The target is a putative PIN family toxin component of a toxin-antitoxin system from a Lysobacter species.

Target sequence: MAHQRGEPARGHAVTPPRLVLDTQVWLDLLVFDDPRVDALRTALQEGAAVALMDPRMHAELVRVLGYPALSLDAARAAAVARDASLLSQRVDLPDPVPAGLPRCRDPDDQMFVELAIIARVDALLSRDRALLRMARRLRREGIDVLEPADWRAAAAPQISKR

Starting nanobody, numbered sequentially along the chain: QVQLQESGGGSVQAGGSLRLSCVASGSISSILITDWYRQAPGKQRELVAGIDIADWTYYGDFVKGRFTISRDNAKNTVYLQMDSLKPEDTAVYYCAADIVTLGGTHEKYWGHGTQVTVSS

Folding the sequences together gives this model.
């Protein structure tokens, strides 16, 4: 991981929100082309939001891309994985992660909670009830838990009178 | 019908280098992830390094920059370059891969392992 990060605050502009997306949201964006996530897709493509991803999440996405139900050949699976990488910022968490973090009822989803808290993201996006159930707990950490269809880009300052 | 075959193990003095190879063969449609694991006597198997289909690489914390994983897709081969070897790196090293077969099966496959011995 490159050590250089931390962009300086843009003048009066708002820093792009930092997000964690679960695996299904990545599939909605990149495999299913789901129109309900068009605002999220546009924001990520334009840099109006930043998705964070660690190697555990990337490996899960890659494994899921091999599931027969998706019917992706090797070239398409590689392209989706590369697009997810290009749309995200890699974060490498400590191993082991610090003790005492909030626990998700589904252990397969714990990695998303861990990255969201340790990296201090603005939102965790998921359609999974186990993650959505944690919304109140994560709000105490300053993290919104939302369905991806409900996510909106922050409004930019407007200068015009209408 | 998929097989993984490790090679390149052996004995080396501390501070030395070895290069392991893992060749995948059989009725393969795609190789999603290839990992190296190791297991020393009396210890649990632990992840050493991995590389995925999008060329993300990752390493166990104990590696501390001493090992490098790479891939040659034309040969279905993944390499582990091990530099600055220490006696505590002595273990059997296993290649494992998540593979989709031409028959549509998605499974994890393991090689038989190759011994690495690092002497003081």
């Amino acid at each position: 991981m490159a050590h250089q990060r931390g962009e300086p605050a843009r003048g009066h502009a708002v820093t792009p929100p930092r997000l964690v997306l679960d695996t299904q949201v990545w599939l909605d964006l990149l495999v299913f082309d789901d129109p309900r996530v068009d605002a999220l897709r546009t924001a990520l493509q334009e840099g109006a939001a930043v998705a964070l991803m660690d190697p555990r999440m990337h490996a899960e996405l890659v494994r899921v891309l091999g599931y027969p139900a998706l019917s992706l050949d090797a070239a398409r699976a590689a392209a989706v994985a590369r697009d997810a990488s290009l749309l995200s910022q890699r974060v490498d968490l400590p191993d082991p992660v610090p003790a005492g973090l909030p626990r998700c009822r589904d252990p397969d989803d714990q990695m998303f909670v861990e990255l969201a808290i340790i990296a201090r993201v603005d939102a965790l996006l998921s359609r999974d009830r186990a993650l959505l159930r944690m919304a109140r707990r994560l709000r105490r950490e300053g993290i919104d838990v939302l369905e991806p269809a409900d996510w909106r880009a922050a409004a930019a300052p407007q200068i015009s009178k209408r | 019908q998929v097989q993984l075959q490790e090679s390149g193990g052996g004995s080396v003095q501390a501070g030395g280098s070895l290069r392991l190879s893992c060749v995948a063969s059989g009725s393969i449609s795609s190789i999603l992830i290839t990992d190296w694991y190791r297991q020393a006597p009396g210890k649990q198997r632990e992840l050493v390094a991995g590389i995925d289909i999008a060329d993300w690489t990752y390493y166990g914390d104990f590696v501390k920059g001493r090992f490098t994983i790479s891939r040659d897709n034309a040969k279905n081969t993944v390499y582990l370059q091990m530099d600055s070897l220490k006696p505590e790196d002595t273990a059997v090293y296993y290649c494992a891969a998540d593979i989709v077969t031409l028959g549509g099966t998605h499974e994890k496959y393991w090689g038989h392992g190759t011994q690495v011995t690092v002497s003081s």

All structures and binding outcomes here are computed predictions, not measurements.

The short version for Asp52 to Ile, in the binder's CDR2: likely much worse binding. Asp52 hydrogen bonds to target His58 and rests against target Val62, whereas the variant cannot be placed reliably on the target. Isoleucine's side chain cannot hydrogen bond, which suggests that the polar link to His58 matters. The starting design remains the baseline.

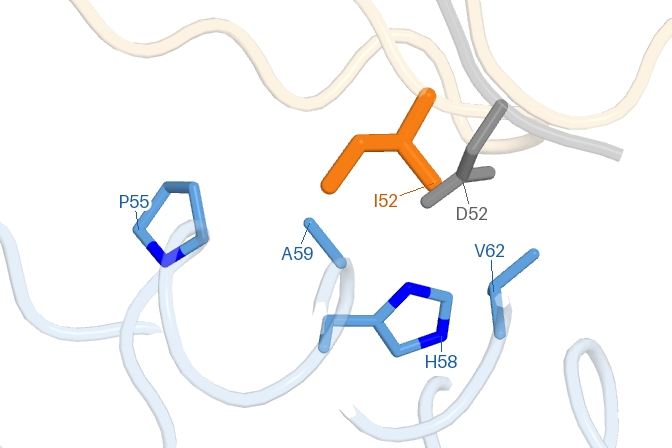
Asp52 to Ile beside target His58 and Val62, with the old side chain gray, the new one orange and target residues blue. The close-ups each come from a single predicted structure, whose polar contacts are dashed; the discussion ignores those that don't recur across predictions.

Under Thr57 to Asp, also in CDR2, predicted binding is worse. A backbone hydrogen bond to target Arg90 gives way to a salt bridge with the same residue, and binder Trp56 loses its hydrogen bond to target Ser85. The new charge pair apparently does not repay those losses, and Thr57 stays.

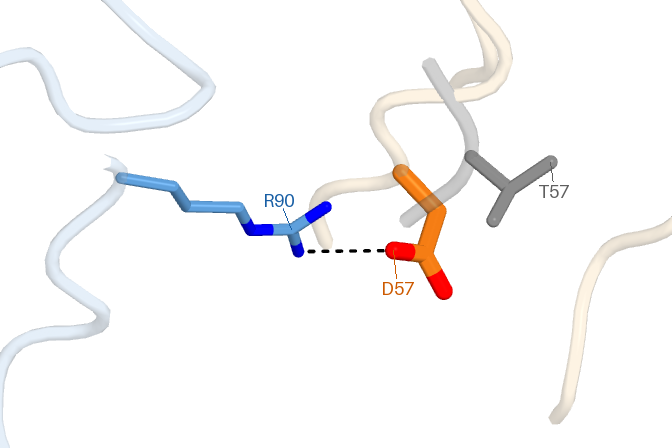
Thr57 to Asp beside target Arg90.

With Leu32 to Met, Ile33 to Trp and His106 to Arg, the binder is expected to bind far less tightly. The original residues cover target Ala59, Val62, Arg63, Gly66 and Tyr67, and no dependable complex emerges without them. Tryptophan may crowd this helix and arginine may repel Arg63, but the effects cannot be separated. None is kept.

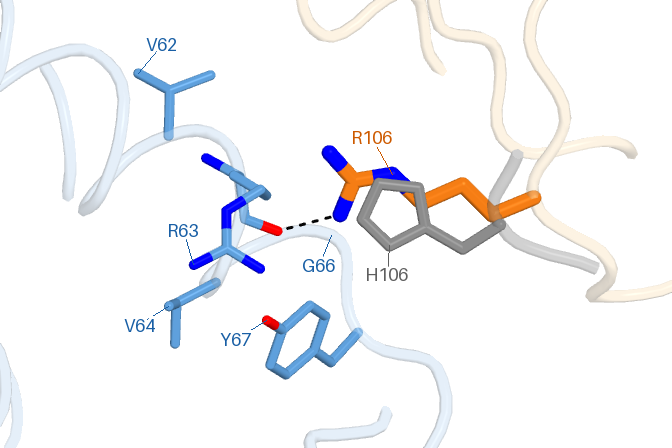
His106 to Arg near target Arg63, Gly66 and Tyr67.

The Tyr58 to Asn variant behaves as an improved binder in the model. Both side chains lie against target Pro55, and binder Ile53 gains contact with target Ala74. Removing the ring may let CDR2 settle more closely. This design becomes the baseline.

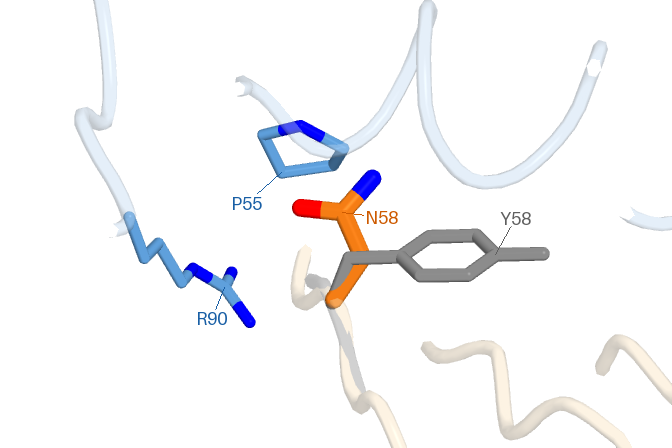
Tyr58 to Asn near target Pro55 and Arg90.

The short version for Asn58 to Ala: likely no change. Alanine still meets target Pro55, while binder Asp61 gains contact with target Asp95 and binder Ile53 loses target Ala74. Small size therefore seems to matter more at binder position 58 than the amide does. The baseline keeps Asn58.

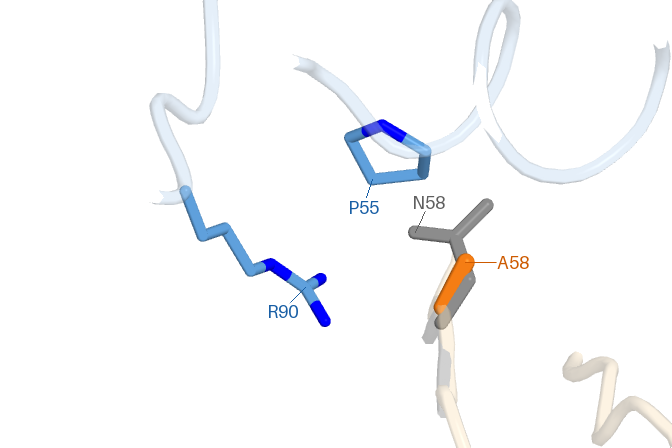
Asn58 to Ala near target Pro55 and Arg90.

Under Ser29 to Ala, Leu32 to Phe and Ala54 to Arg, modelled binding is much worse. In the baseline, Ser29 only grazes target Ala74, Leu32 meets target Gly66, and Ala54 sits against target Ala81 and Arg82. The variant's position is uncertain. A long, positive side chain beside Arg82 is one plausible cause, and all three swaps are dropped.

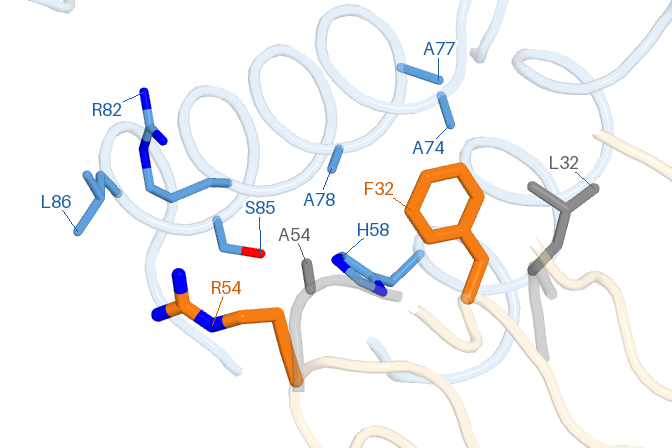
Ala54 to Arg and Leu32 to Phe, with target residues including Ala74, Ala78 and Arg82.

With Leu32 to Phe, Asp52 to Glu and Ile53 to Leu, the binder is expected to bind much less tightly. Phe32 extends its reach from target Gly66 to Val62, Leu65 and Ala77, and Glu52 keeps the hydrogen bond to target His58. Leu53 trades target Ala74 for Ala77, and binder Ser30 also loses Ala74. These contacts do not readily explain so large a decline, and the baseline stands.

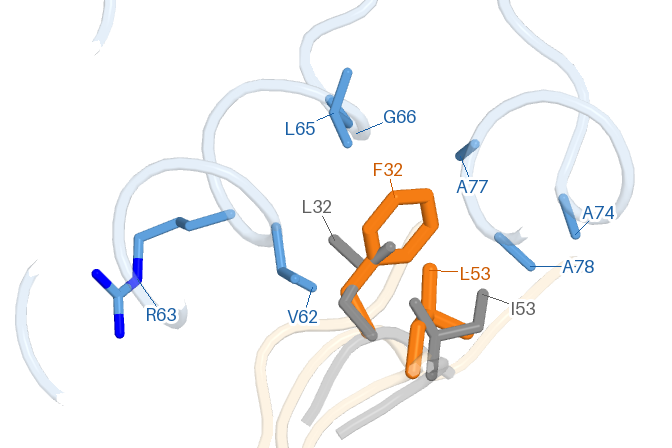
Leu32 to Phe and Ile53 to Leu among target Val62, Leu65, Gly66, Ala74, Ala77 and Ala78.

The variant with Ala54 to Ser, Thr57 to His and Val100 to Tyr behaves as a severely compromised binder in the model. The original residues meet target Ala81 and Arg82, Arg90, and Gly66, respectively, but the variant finds no convincing placement. Tyrosine may be too large where valine lies against Gly66, although any of the swaps could be responsible. None carries forward.

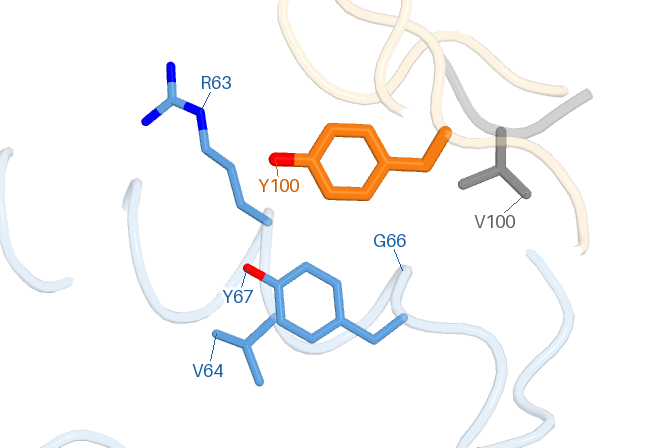
Val100 to Tyr near target Arg63, Gly66 and Tyr67.

The short version for His106 to Asn, in CDR3: likely better binding. Histidine rests against target Arg63, Gly66 and Tyr67. Asparagine gives up Tyr67 but stays against Gly66 and hydrogen bonds to the backbone of both Arg63 and Gly66. Its compact amide appears well suited to the exposed backbone at the end of this helix, and Asn106 joins the baseline.

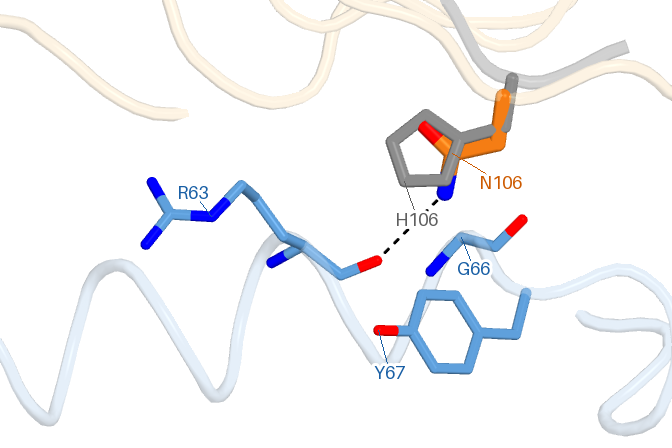
His106 to Asn beside target Arg63, Gly66 and Tyr67.

Under Ile53 to Pro, Asn58 to Asp and Asp98 to Leu, predicted binding is far worse. The baseline residues touch target Ala74 and Ala78, Pro55, and Arg63, respectively, while the variant yields no reliable complex. Proline could distort CDR2, and leucine removes a negative charge next to Arg63. The design is set aside with the cause unresolved.

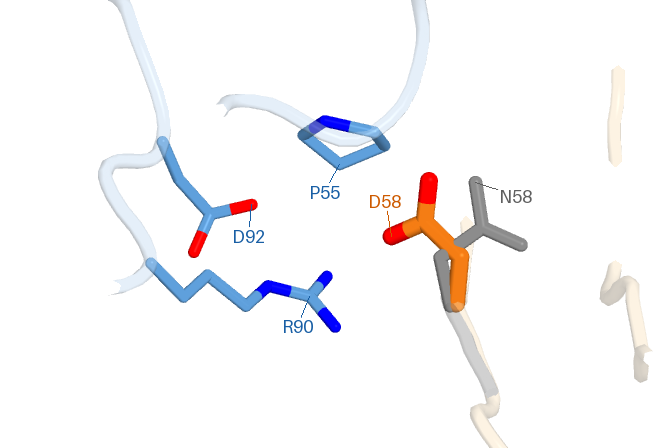
Asn58 to Asp, laid onto the earlier design's pose, near target Pro55, Arg90 and Asp92.

With Ser29 to Leu, Leu32 to Gly and Asp52 to Ser, the binder is expected to bind far less tightly. Ser29 contributes little contact, but Leu32 now lies against target Arg63 and Gly66, and Asp52 bonds to target His58. The variant cannot be positioned with confidence. Glycine removes a nonpolar side chain and serine may fall short of His58, so either could contribute. The baseline is unchanged.

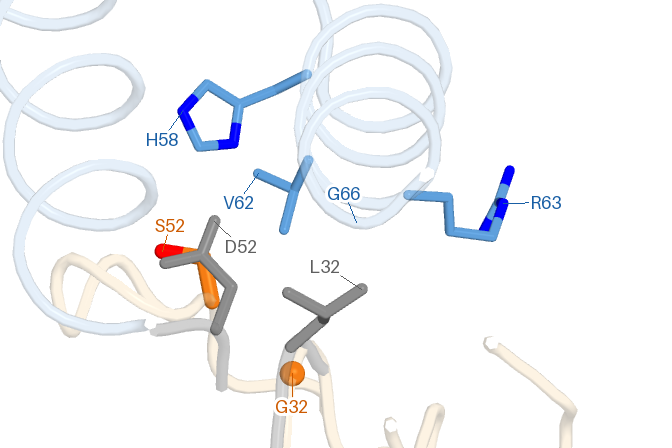
Asp52 to Ser and Leu32 to Gly, laid onto the earlier design's pose, near target His58, Val62, Arg63 and Gly66.

The Asn58 to Phe variant behaves as a greatly compromised binder in the model. Asparagine fits against target Pro55, but phenylalanine leaves the binding arrangement undefined. This agrees with a preference for small residues, although bulk cannot be the whole explanation, since the starting tyrosine does sit against Pro55. Asn58 is retained.

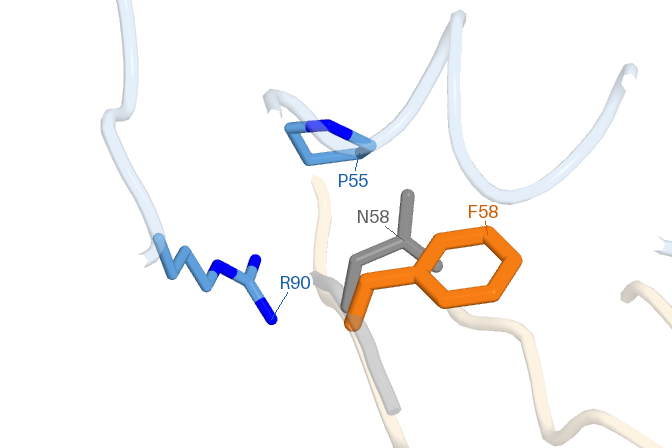
Asn58 to Phe, laid onto the earlier design's pose, near target Pro55 and Arg90.

The short version for Ile33 to Val, in CDR1: likely much worse binding. Isoleucine fits against target Ala59, Val62 and Arg63, whereas valine only brushes the last two. Binder Ile53 also loses target Ala74. Valine is just one carbon smaller, so the position appears to need isoleucine's full reach, and Ile33 stays.

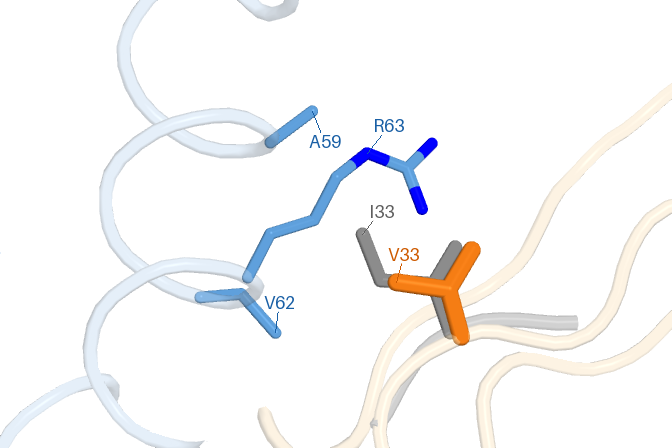
Ile33 to Val beside target Ala59, Val62 and Arg63.

Under Asp98 to Ser, in CDR3, computed binding is far worse. Aspartate lies against target Arg63, with which it forms a salt bridge in the starting design, while serine hardly reaches it. Losing both the contact and the complementary charge probably accounts for the decline. Asp98 is kept.

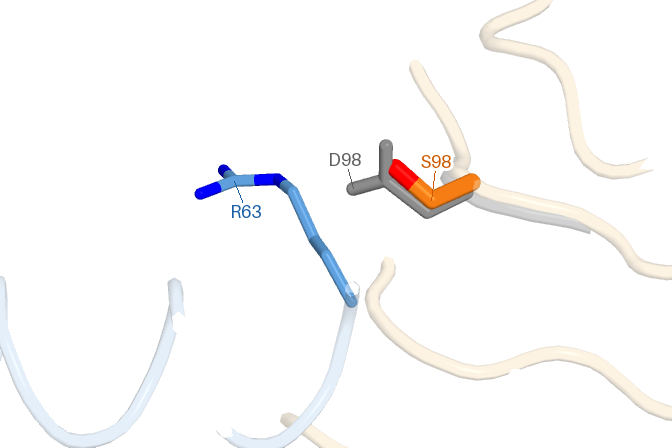
Asp98 to Ser beside target Arg63.

With Ser30 to Tyr, Gly104 to Asp and Glu107 to Arg, the binder is expected to bind more tightly. Ser30 meets only target Ala74, whereas Tyr30 spreads over target Asp73, Ala74 and Ala77 and hydrogen bonds to the backbone of target Leu72. Binder Asn58 also gains a hydrogen bond to target Arg90. Before and after, position 104 merely skims target Pro68 and position 107 has no stable contact. Tyrosine makes the most visible change, but its effect is not isolated from the two changes in charge. All three swaps enter the baseline.

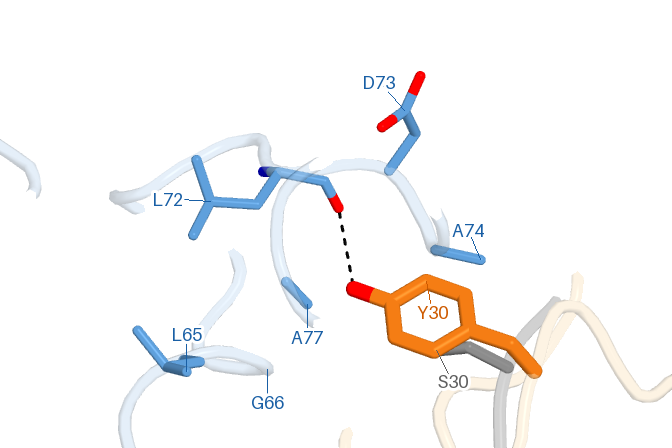
Ser30 to Tyr beside target Leu72, Asp73, Ala74 and Ala77.

The variant with Ile53 to Tyr, Trp56 to Tyr and Asn58 to Lys behaves as a heavily compromised binder in the model. In the baseline, Ile53 covers target Ala74, Ala77 and Ala78, Trp56 covers target Pro55, His58 and Arg90, and Asn58 bonds to Arg90. No trustworthy complex forms after the swaps. Reshaping two nonpolar contacts and placing lysine near Arg90 could each be costly, and none is adopted.

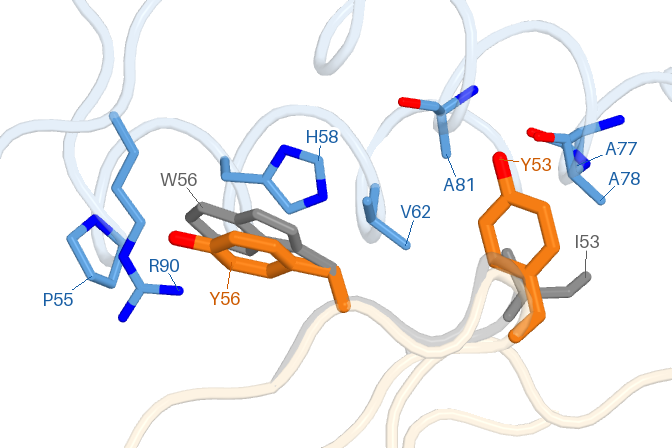
Ile53 to Tyr and Trp56 to Tyr, laid onto the earlier design's pose, near target Pro55, His58, Ala77, Ala78 and Arg90.

The short version for Tyr30 to Val, Ala54 to Tyr and Asp104 to Trp: likely much worse binding. The variant has no dependable placement. Valine cannot reproduce Tyr30's bond to target Leu72, tyrosine may crowd target Ala81 and Arg82, and tryptophan adds bulk near target Pro68. Their separate effects are unknown, and the baseline holds.

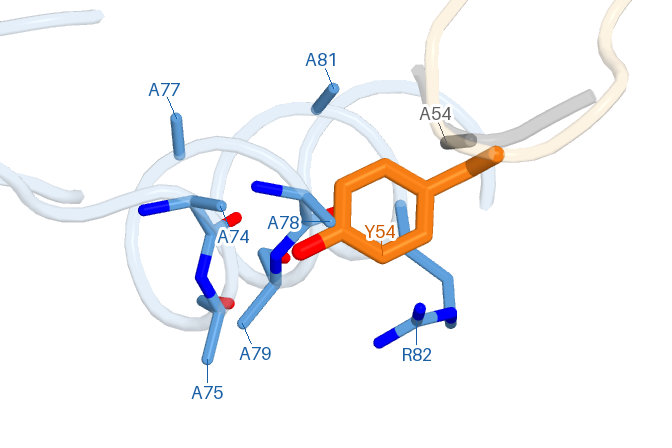
Ala54 to Tyr, laid onto the earlier design's pose, near target Ala78, Ala81 and Arg82.

Under Ala54 to Val, predicted binding is essentially unaffected. Valine keeps target Ala81 and Arg82 and adds Ala78. However, binder Ile53 loses target Ala74 and Ala77, and binder Asn58 loses its bond to target Arg90. The gain and losses may offset one another, and Ala54 remains.

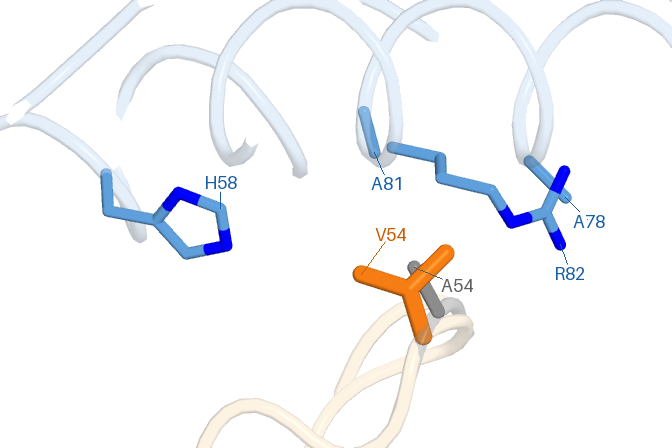
Ala54 to Val beside target Ala78, Ala81 and Arg82.

The best design overall carries Ser30 to Tyr, Tyr58 to Asn, Gly104 to Asp, His106 to Asn and Glu107 to Arg. It is predicted to bind far better than the starting nanobody, with a confidently modelled interface.

Final sequence: QVQLQESGGGSVQAGGSLRLSCVASGSISYILITDWYRQAPGKQRELVAGIDIADWTNYGDFVKGRFTISRDNAKNTVYLQMDSLKPEDTAVYYCAADIVTLGDTNRKYWGHGTQVTVSS

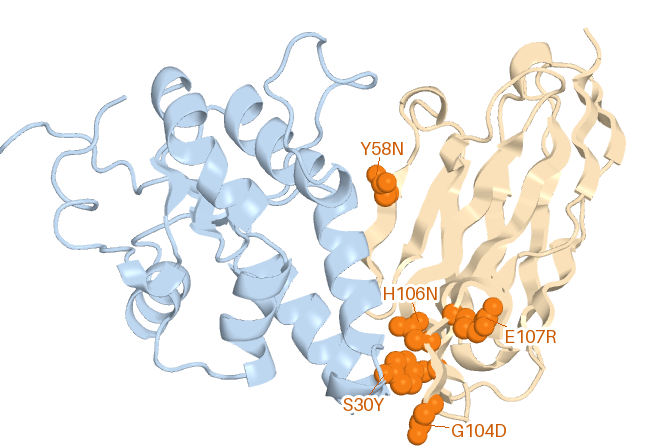
The final complex, with the target pale blue, the binder pale orange and side chains that differ from the start as orange spheres.

The predictions favor a binder that fits closely along the target's helices from Pro55 to Gly66 and from Ala74 to Arg82. Single swaps point to binder Asp52 at target His58, Ile33 against target Ala59 and Val62, and Asp98 at target Arg63. They also favor Asn106, which bonds to the target backbone, Thr57 over aspartate at target Arg90, and asparagine or alanine at binder position 58 beside target Pro55. Binder position 54 accepts alanine or valine. Binder Tyr30, Leu32, Ile53, Trp56 and Val100 supply further, largely nonpolar contact, though they are tested only in combination.

The predictions argue against removing the acidic side chains at binder positions 52 and 98, shortening Ile33, or placing an aromatic ring at position 58. More tentatively, they discourage bulky residues at binder position 54 and new positive charges facing target Arg63, Arg82 or Arg90. An added contact or salt bridge is no guarantee of better predicted binding, particularly when neighboring contacts are lost.